# Design review: a minibinder for a PD(D/E)XK endonuclease domain

The binder covers a patch of strands, flanked by helices and loops, on a PD(D/E)XK endonuclease domain-containing protein from Paenibacillaceae. This surface offers an exposed backbone edge and nonpolar side chains bordered by charged ones. All structures and outcomes here reflect a computational prediction of the interface, not an experiment.

Target sequence: MISEYSSNHTHITGDFGEHLIMYWLSKNGYECVLVRHVGIDIIASKNGERIGISVKSRSRKEGTNNFKFTMIKPLEHVRKIKETCASFACKEYFAFILDQMGIIYGYLIPLSVIEKYYSVSAKSSQDWNMQKLTNDANTISFQLNWA

Starting binder, 63 residues: MMERITVRVNGKTEVEAFVNKDNAEGMLKLAKELEEMAKDGELKKAFRELVEEIEKYIEENKQ

A model of the two together, with the target as the first chain:
Amino acid sequence: MISEYSSNHTHITGDFGEHLIMYWLSKNGYECVLVRHVGIDIIASKNGERIGISVKSRSRKEGTNNFKFTMIKPLEHVRKIKETCASFACKEYFAFILDQMGIIYGYLIPLSVIEKYYSVSAKSSQDWNMQKLTNDANTISFQLNWA
Amino acid sequence: MMERITVRVNGKTEVEAFVNKDNAEGMLKLAKELEEMAKDGELKKAFRELVEEIEKYIEENKQ
């Protein structure tokens, strides 16, 4: 197991997560555009339906097995994705990529599902638990074994 | 045959797409719709440039 990461690992983890989601979407017939500094990361289209996706990625240290994503200023994240998706007539989605314990977990979750399970407020942070969110039938999840 | 198109405006706004002969028309349609809907001037310009680059790709790969 790798115990010490390169100084660019956090940036590379983010880029990897965005491209993994685009890869998964492309396998499912979506055409994707990656956008920067817009409030979402991916706009994808299939059969006249358009989705806007904010991607969050985490690479855990060795021995960590934690399915919670700590969202800093979660209301601002939700407000931003709503504003941007309204501008582009997109349905709002979050994607989560989690690399831990030799497995890469991927989740594609409608904002409506986040709001069903969490009362998003002006808190400084809130933990969104992927184990809880995957109980919803509208959560799409996948995993890759790689170590 | 495949081309990665990256467009940056004012060093900040960036859009990126992957195009090949099979998806170019679909990507062009999407890029045009995004340009039309964009309200921010820099973002609108970025999608305009993406449209132009995809059109260039299609023309260069007609054969």

The binder's second strand pairs with the backbone of target L34 and R36, while its first helix lies across target E31, V33, I43, R50 and F88. Each variant is made from and compared with the reference, the best design so far. Residues belong to the binder unless marked as the target's.

## 1. K12D, E14Q, A38L

On the second strand, K12 grazes target H37 and E14 makes a backbone hydrogen bond with target R36. Loop residue A38 rests against target F88. The variant ranks lower and is dropped. No reliable binding pose emerges, so contacts cannot show which edit is responsible.

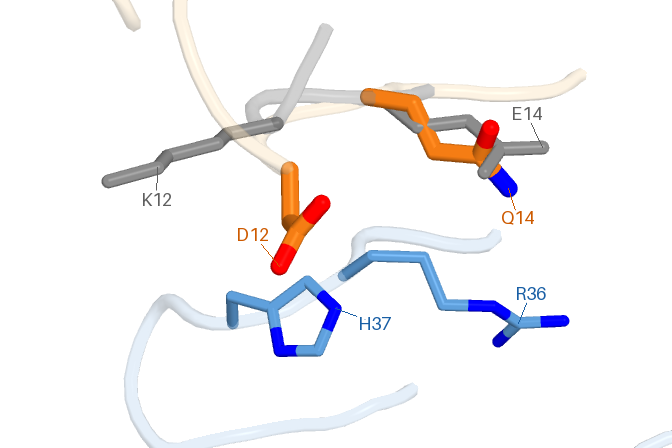
E14Q and K12D near target R36 and H37, with old side chains gray, new ones orange and target residues blue. Only one of the repeated predictions is pictured each time, with dashes for its possible hydrogen bonds; the discussion ignores those that don't recur across predictions.

## 2. F18V, N23D

F18, on the second strand, lies against target H19 and M22; N23, in the first helix, hydrogen-bonds to target E31. The pair is predicted to be tolerated, and the reference stands. V18 keeps no consistent contact and D23 only brushes target E31, suggesting that neither original interaction is essential.

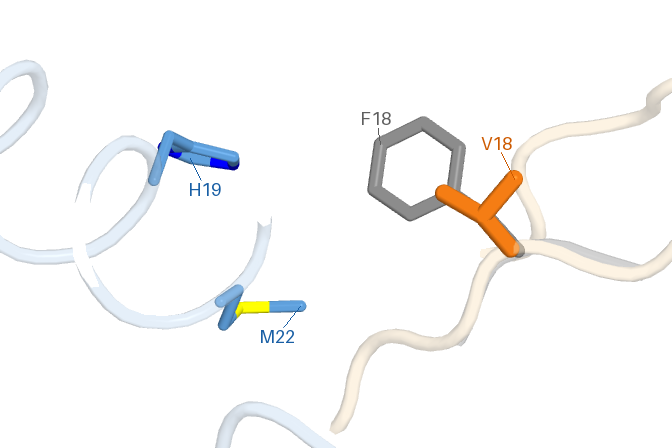
F18V beside target H19 and M22.

## 3. E14D, V15E

E14 pairs with target R36, and its strand neighbor V15 contacts target V35. This variant scores below the reference. D14 retains the backbone bond and adds a hydrogen bond to target H37, but E15 hardly reaches the target, and F18, L34 and M37 each lose some packing. A charge replacing the nonpolar valine may unsettle the fit, though neither edit is isolated.

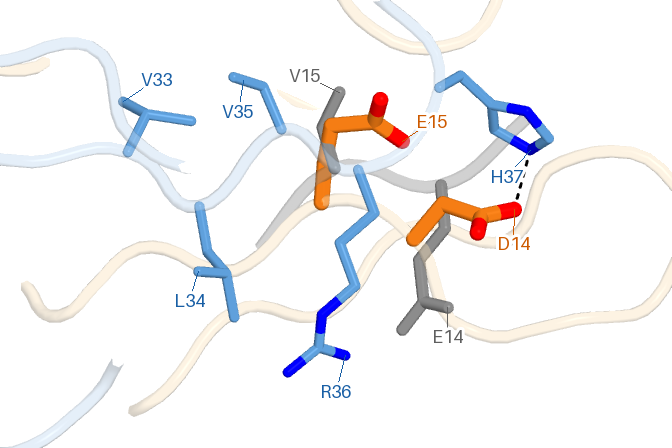
E14D and V15E along target V33 through H37.

## 4. E16F, A38I

E16, on the second strand, bonds to the backbone of target L34 and packs against that residue; A38 touches target F88. Together the edits are predicted to be very damaging. The binder cannot be placed with confidence. Both side chains grow, so crowding at either site is plausible.

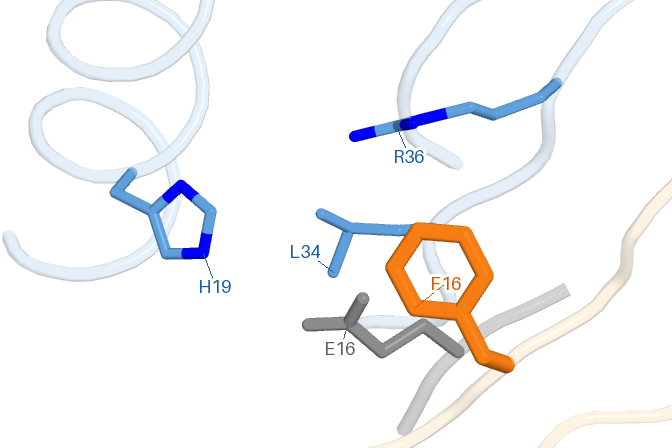
E16F with target H19, L34 and R36.

## 5. E14N, L34H

E14 sits against target R36, while L34, in the first helix, nestles among target V33, I43 and F88. The variant ranks far lower, with no dependable pose. Polar histidine probably suits that hydrophobic patch poorly, although E14N may contribute.

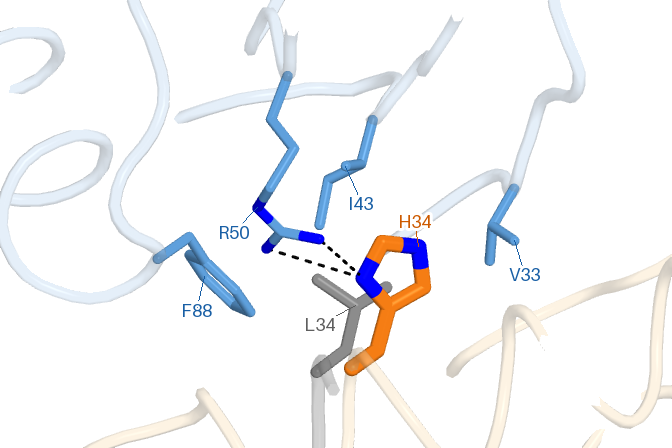
Binder L34H among target V33, I43, R50 and F88.

## 6. K12L, L30W

K12 lightly touches target H37, and L30, in the first helix, spans target E31, V33 and S45. The result scores far below the reference. Its binding geometry is unresolved, but tryptophan may be too large to sit between the helix and the target's strands.

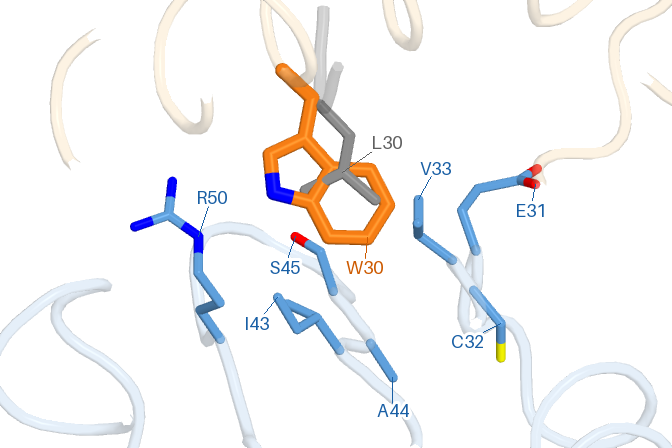
L30W facing target E31, V33, I43 and S45.

## 7. L34W, A38P

L34 and A38 both contact target F88, with L34 also reaching target V33 and I43. Replacing them is predicted to be severely damaging, and no credible pose remains. Tryptophan could overfill the patch, or proline could distort the loop beside it.

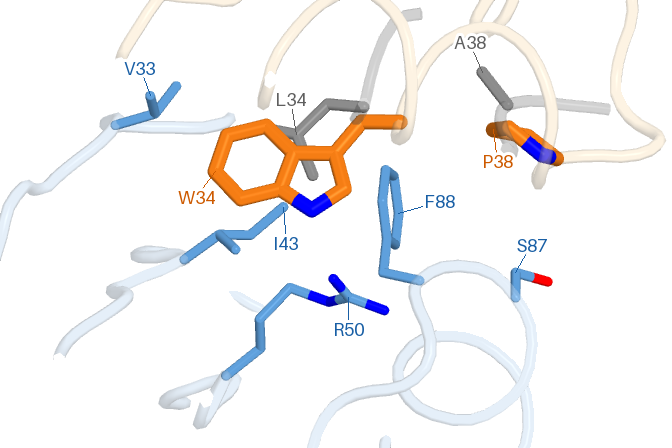
Binder L34W and A38P near target V33, I43, S87 and F88.

## 8. T13S, L34R, L50M

T13, on the second strand, skims target R36; L50, in the second helix, skims target V33; L34 fills the hydrophobic patch. This combination ranks far lower and yields no trustworthy pose. Burying arginine's charge seems the likeliest cost, since the other edits are conservative.

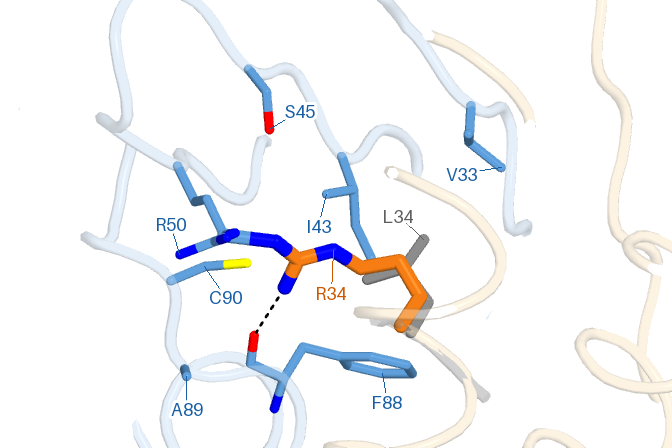
Binder L34R with target V33, I43, R50 and F88.

## 9. K12E, E16Q, M27I

K12 grazes target H37, E16 pairs with target L34, and M27, in the first helix, leans on target E31. The variant scores about level with the reference and is not adopted. E12 stays peripheral, while Q16 and I27 preserve the old contacts. Backbone pairing needs no side-chain charge, which may explain why glutamine fits.

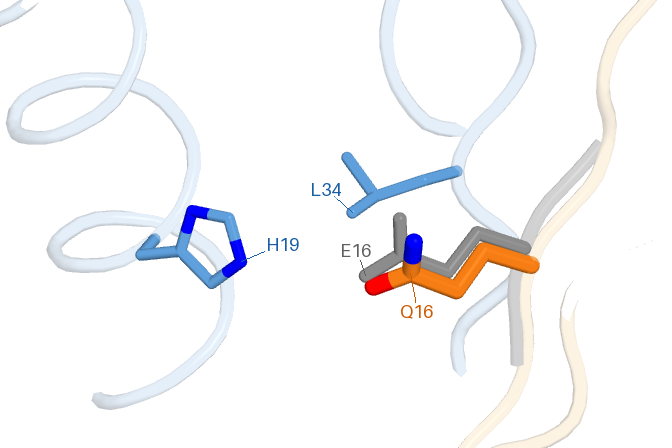
E16Q beside target H19 and L34.

## 10. E16A, L34R

E16 lies along target L34, and the binder's own L34 contacts target V33, I43 and F88. These edits are predicted to be highly damaging, leaving the pose uncertain. Arginine at 34 now accompanies a large drop with different partner edits, strengthening the inference that the patch disfavors it.

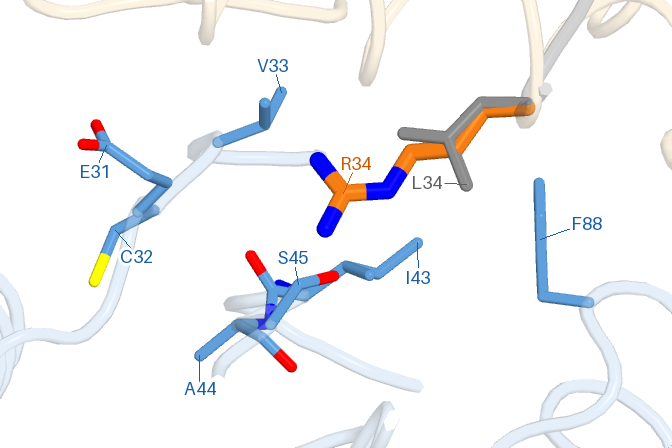
Binder L34R facing target E31, V33, I43 and F88.

## 11. M2E, N23R, M27V

M2, in the N-terminal loop, has no lasting target contact. N23 hydrogen-bonds to target E31, which M27 also touches. The variant scores above the reference and replaces it.

E2 remains free, R23 brushes target S26, Y30 and E31, and V27 still meets target E31. L30 gains packing against target C32 and I43. The smaller valine may let the helix settle closer, and arginine may complement the nearby target glutamate, but the credit cannot be divided.

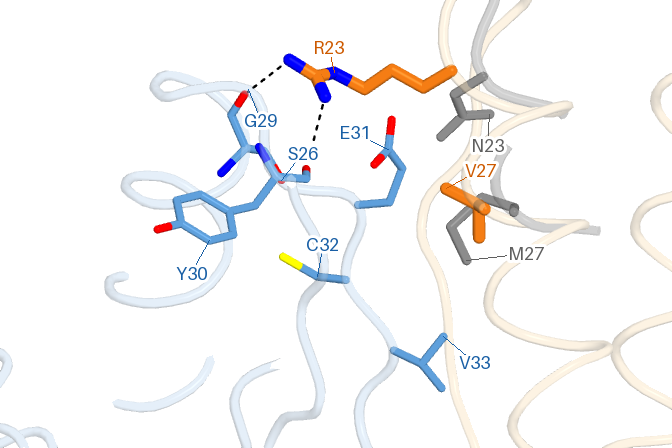
M27V and N23R near target S26, Y30 and E31.

## 12. R23F, E33I, L34Y

Along the first helix, R23 brushes target S26, Y30 and E31, E33 forms a salt bridge with target R50, and L34 occupies the hydrophobic patch. The variant ranks far lower than the new reference and has no reliable pose. Isoleucine cannot make the salt bridge and tyrosine may crowd the patch; any of the edits could contribute.

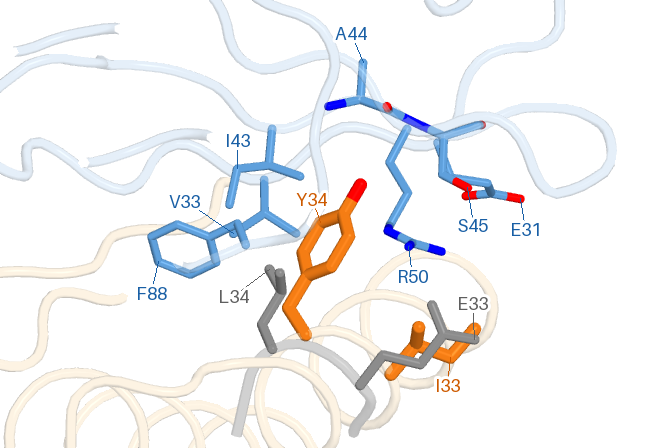
Binder L34Y and E33I with target V33, I43, R50 and F88.

## 13. E16L, R23E, M37V

In this reference, E16 pairs with target L34 and forms a salt bridge with target R36. R23 lies near target E31, and M37, in the first helix, contacts target R50 and F88. The set is predicted to be strongly damaging.

L16 keeps the pairing without the salt bridge, E23 disengages, and V37 reaches only target F88. F18, V27 and L30 also lose packing. Repulsion between E23 and target E31 is conceivable, but aspartate at 23 is tolerated in variant 2, so charge alone is an incomplete explanation.

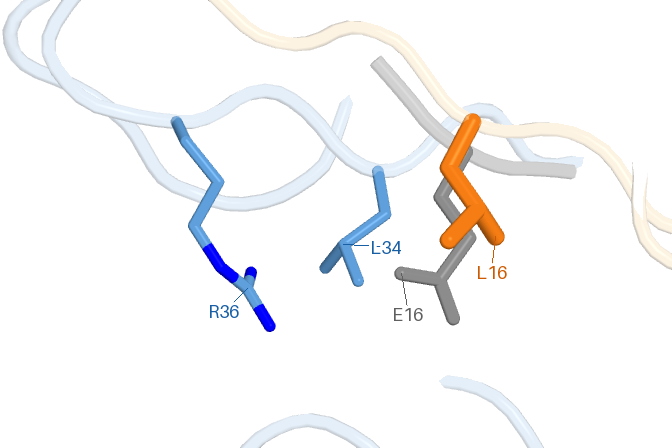
E16L beside target L34 and R36.

## 14. E16Q, F18L

E16 engages target L34 and R36, while F18 covers target H19 and M22. The pair is predicted to be advantageous and is carried forward as the reference.

Q16 keeps its backbone bond and packing but gives up the salt bridge, and L18 contacts target M22. E2 gains a hydrogen bond to target S26 and L43 meets target H37, while E14 loses its backbone bond to target R36 and L30 leaves target C32. Since variant 9 includes E16Q without a gain, leucine or the combination may allow a more favorable seating.

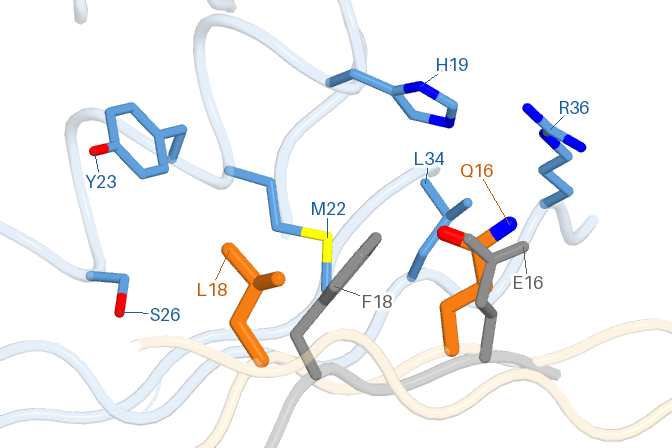
E16Q and F18L with target H19, M22, L34 and R36.

## 15. A17S, K45E

A17, on the second strand, just reaches target M22, C32 and V33; K45, in the second helix, has no regular target partner. This variant scores far below the reference.

S17 still grazes target C32 and V33. E14 regains its backbone bond and Q16 bonds to target H19, but E2 and L43 lose their new contacts. These exchanges do not readily explain so large a drop; an effect on the binder's own fold is possible.

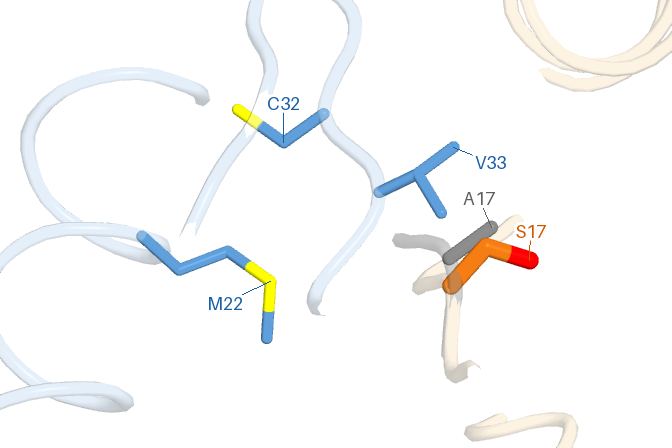
A17S near target M22, C32 and V33.

## 16. D40E, I54V

Neither D40, in the loop between the helices, nor I54, in the second helix, consistently touches the target. The ranking is essentially unchanged, and the reference stays. E40 and V54 also make no persistent contact, as expected for conservative edits outside the interface.

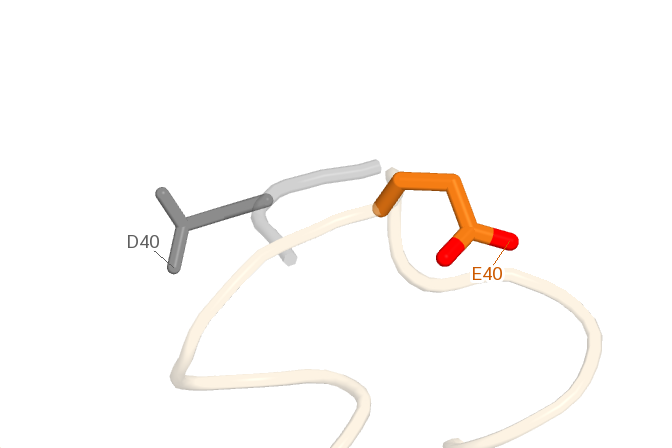
D40E, with the old binder overlaid on the new pose and no target residue close enough to draw.

## 17. E2Y, A17L

E2 hydrogen-bonds to target S26, and A17 sits lightly against target M22, C32 and V33. The variant ranks far lower.

Y2 loses the bond, while L17 packs against target V33. E14 trades a salt bridge with target R36 for backbone pairing and R23 bonds to the backbone of target Y30, but L18 leaves target M22 and L30 leaves target R50. Added bulk at 17 may shift the binder, though the lost E2 bond could matter too.

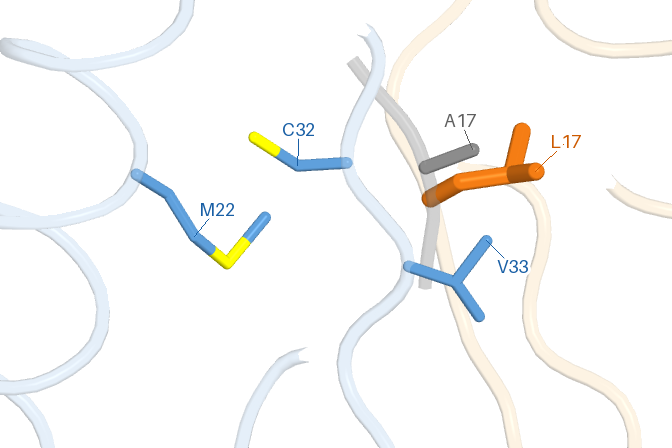
A17L near target M22, C32 and V33.

## 18. L30I, A38L

L30 rests on target E31, V33 and R50, and A38 on target F88. The edits are predicted to be very damaging, and no convincing pose results. Isoleucine's branching near the backbone may fit the helix poorly, or L38 may crowd target F88.

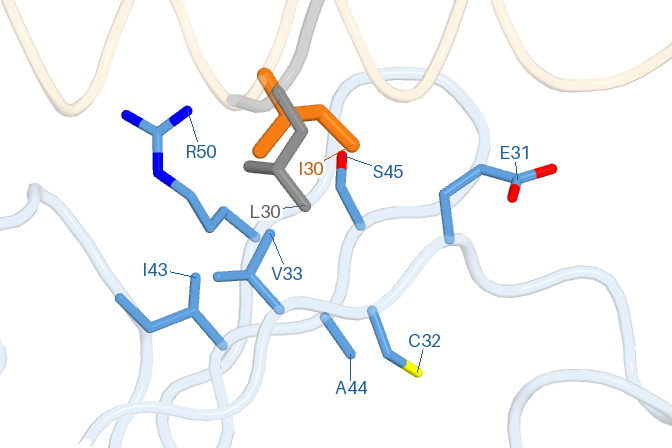
L30I facing target E31, V33, I43 and R50.

## The final design and what the predictions favor

The best design is variant 14, carrying M2E, E16Q, F18L, N23R and M27V. It ranks far higher than the start, and its interface is predicted with confidence.

Final sequence: MEERITVRVNGKTEVQALVNKDRAEGVLKLAKELEEMAKDGELKKAFRELVEEIEKYIEENKQ

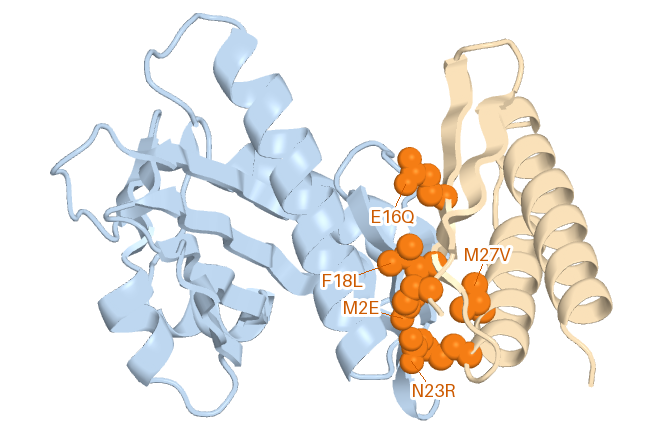
The final complex, with the target pale blue, the binder pale orange and side chains that differ from the start as orange spheres.

The predictions favor a closely fitted hydrophobic center. Binder L34 meets target V33, I43 and F88, supported by L30 and L50 on target V33 and by M37, A38 and F47 around target F88. Alongside it, position 16 pairs with the backbone of target L34, where glutamine or glutamate serves, and leucine at 18 suffices to cover target M22.

At the rim, the modelled interface uses complementary polar groups. E33 and E14 form salt bridges with target R50 and R36 respectively, while E2 and R23 hydrogen-bond to target S26. Position 27 accepts several nonpolar side chains against target E31, with valine in the best design.

The predictions argue against polar, charged or aromatic residues at 34, replacing leucine at 30 or alanine at 17 and 38, and putting glutamate at 15. Each warning rests on combined edits, with the most repeated evidence supporting leucine at 34.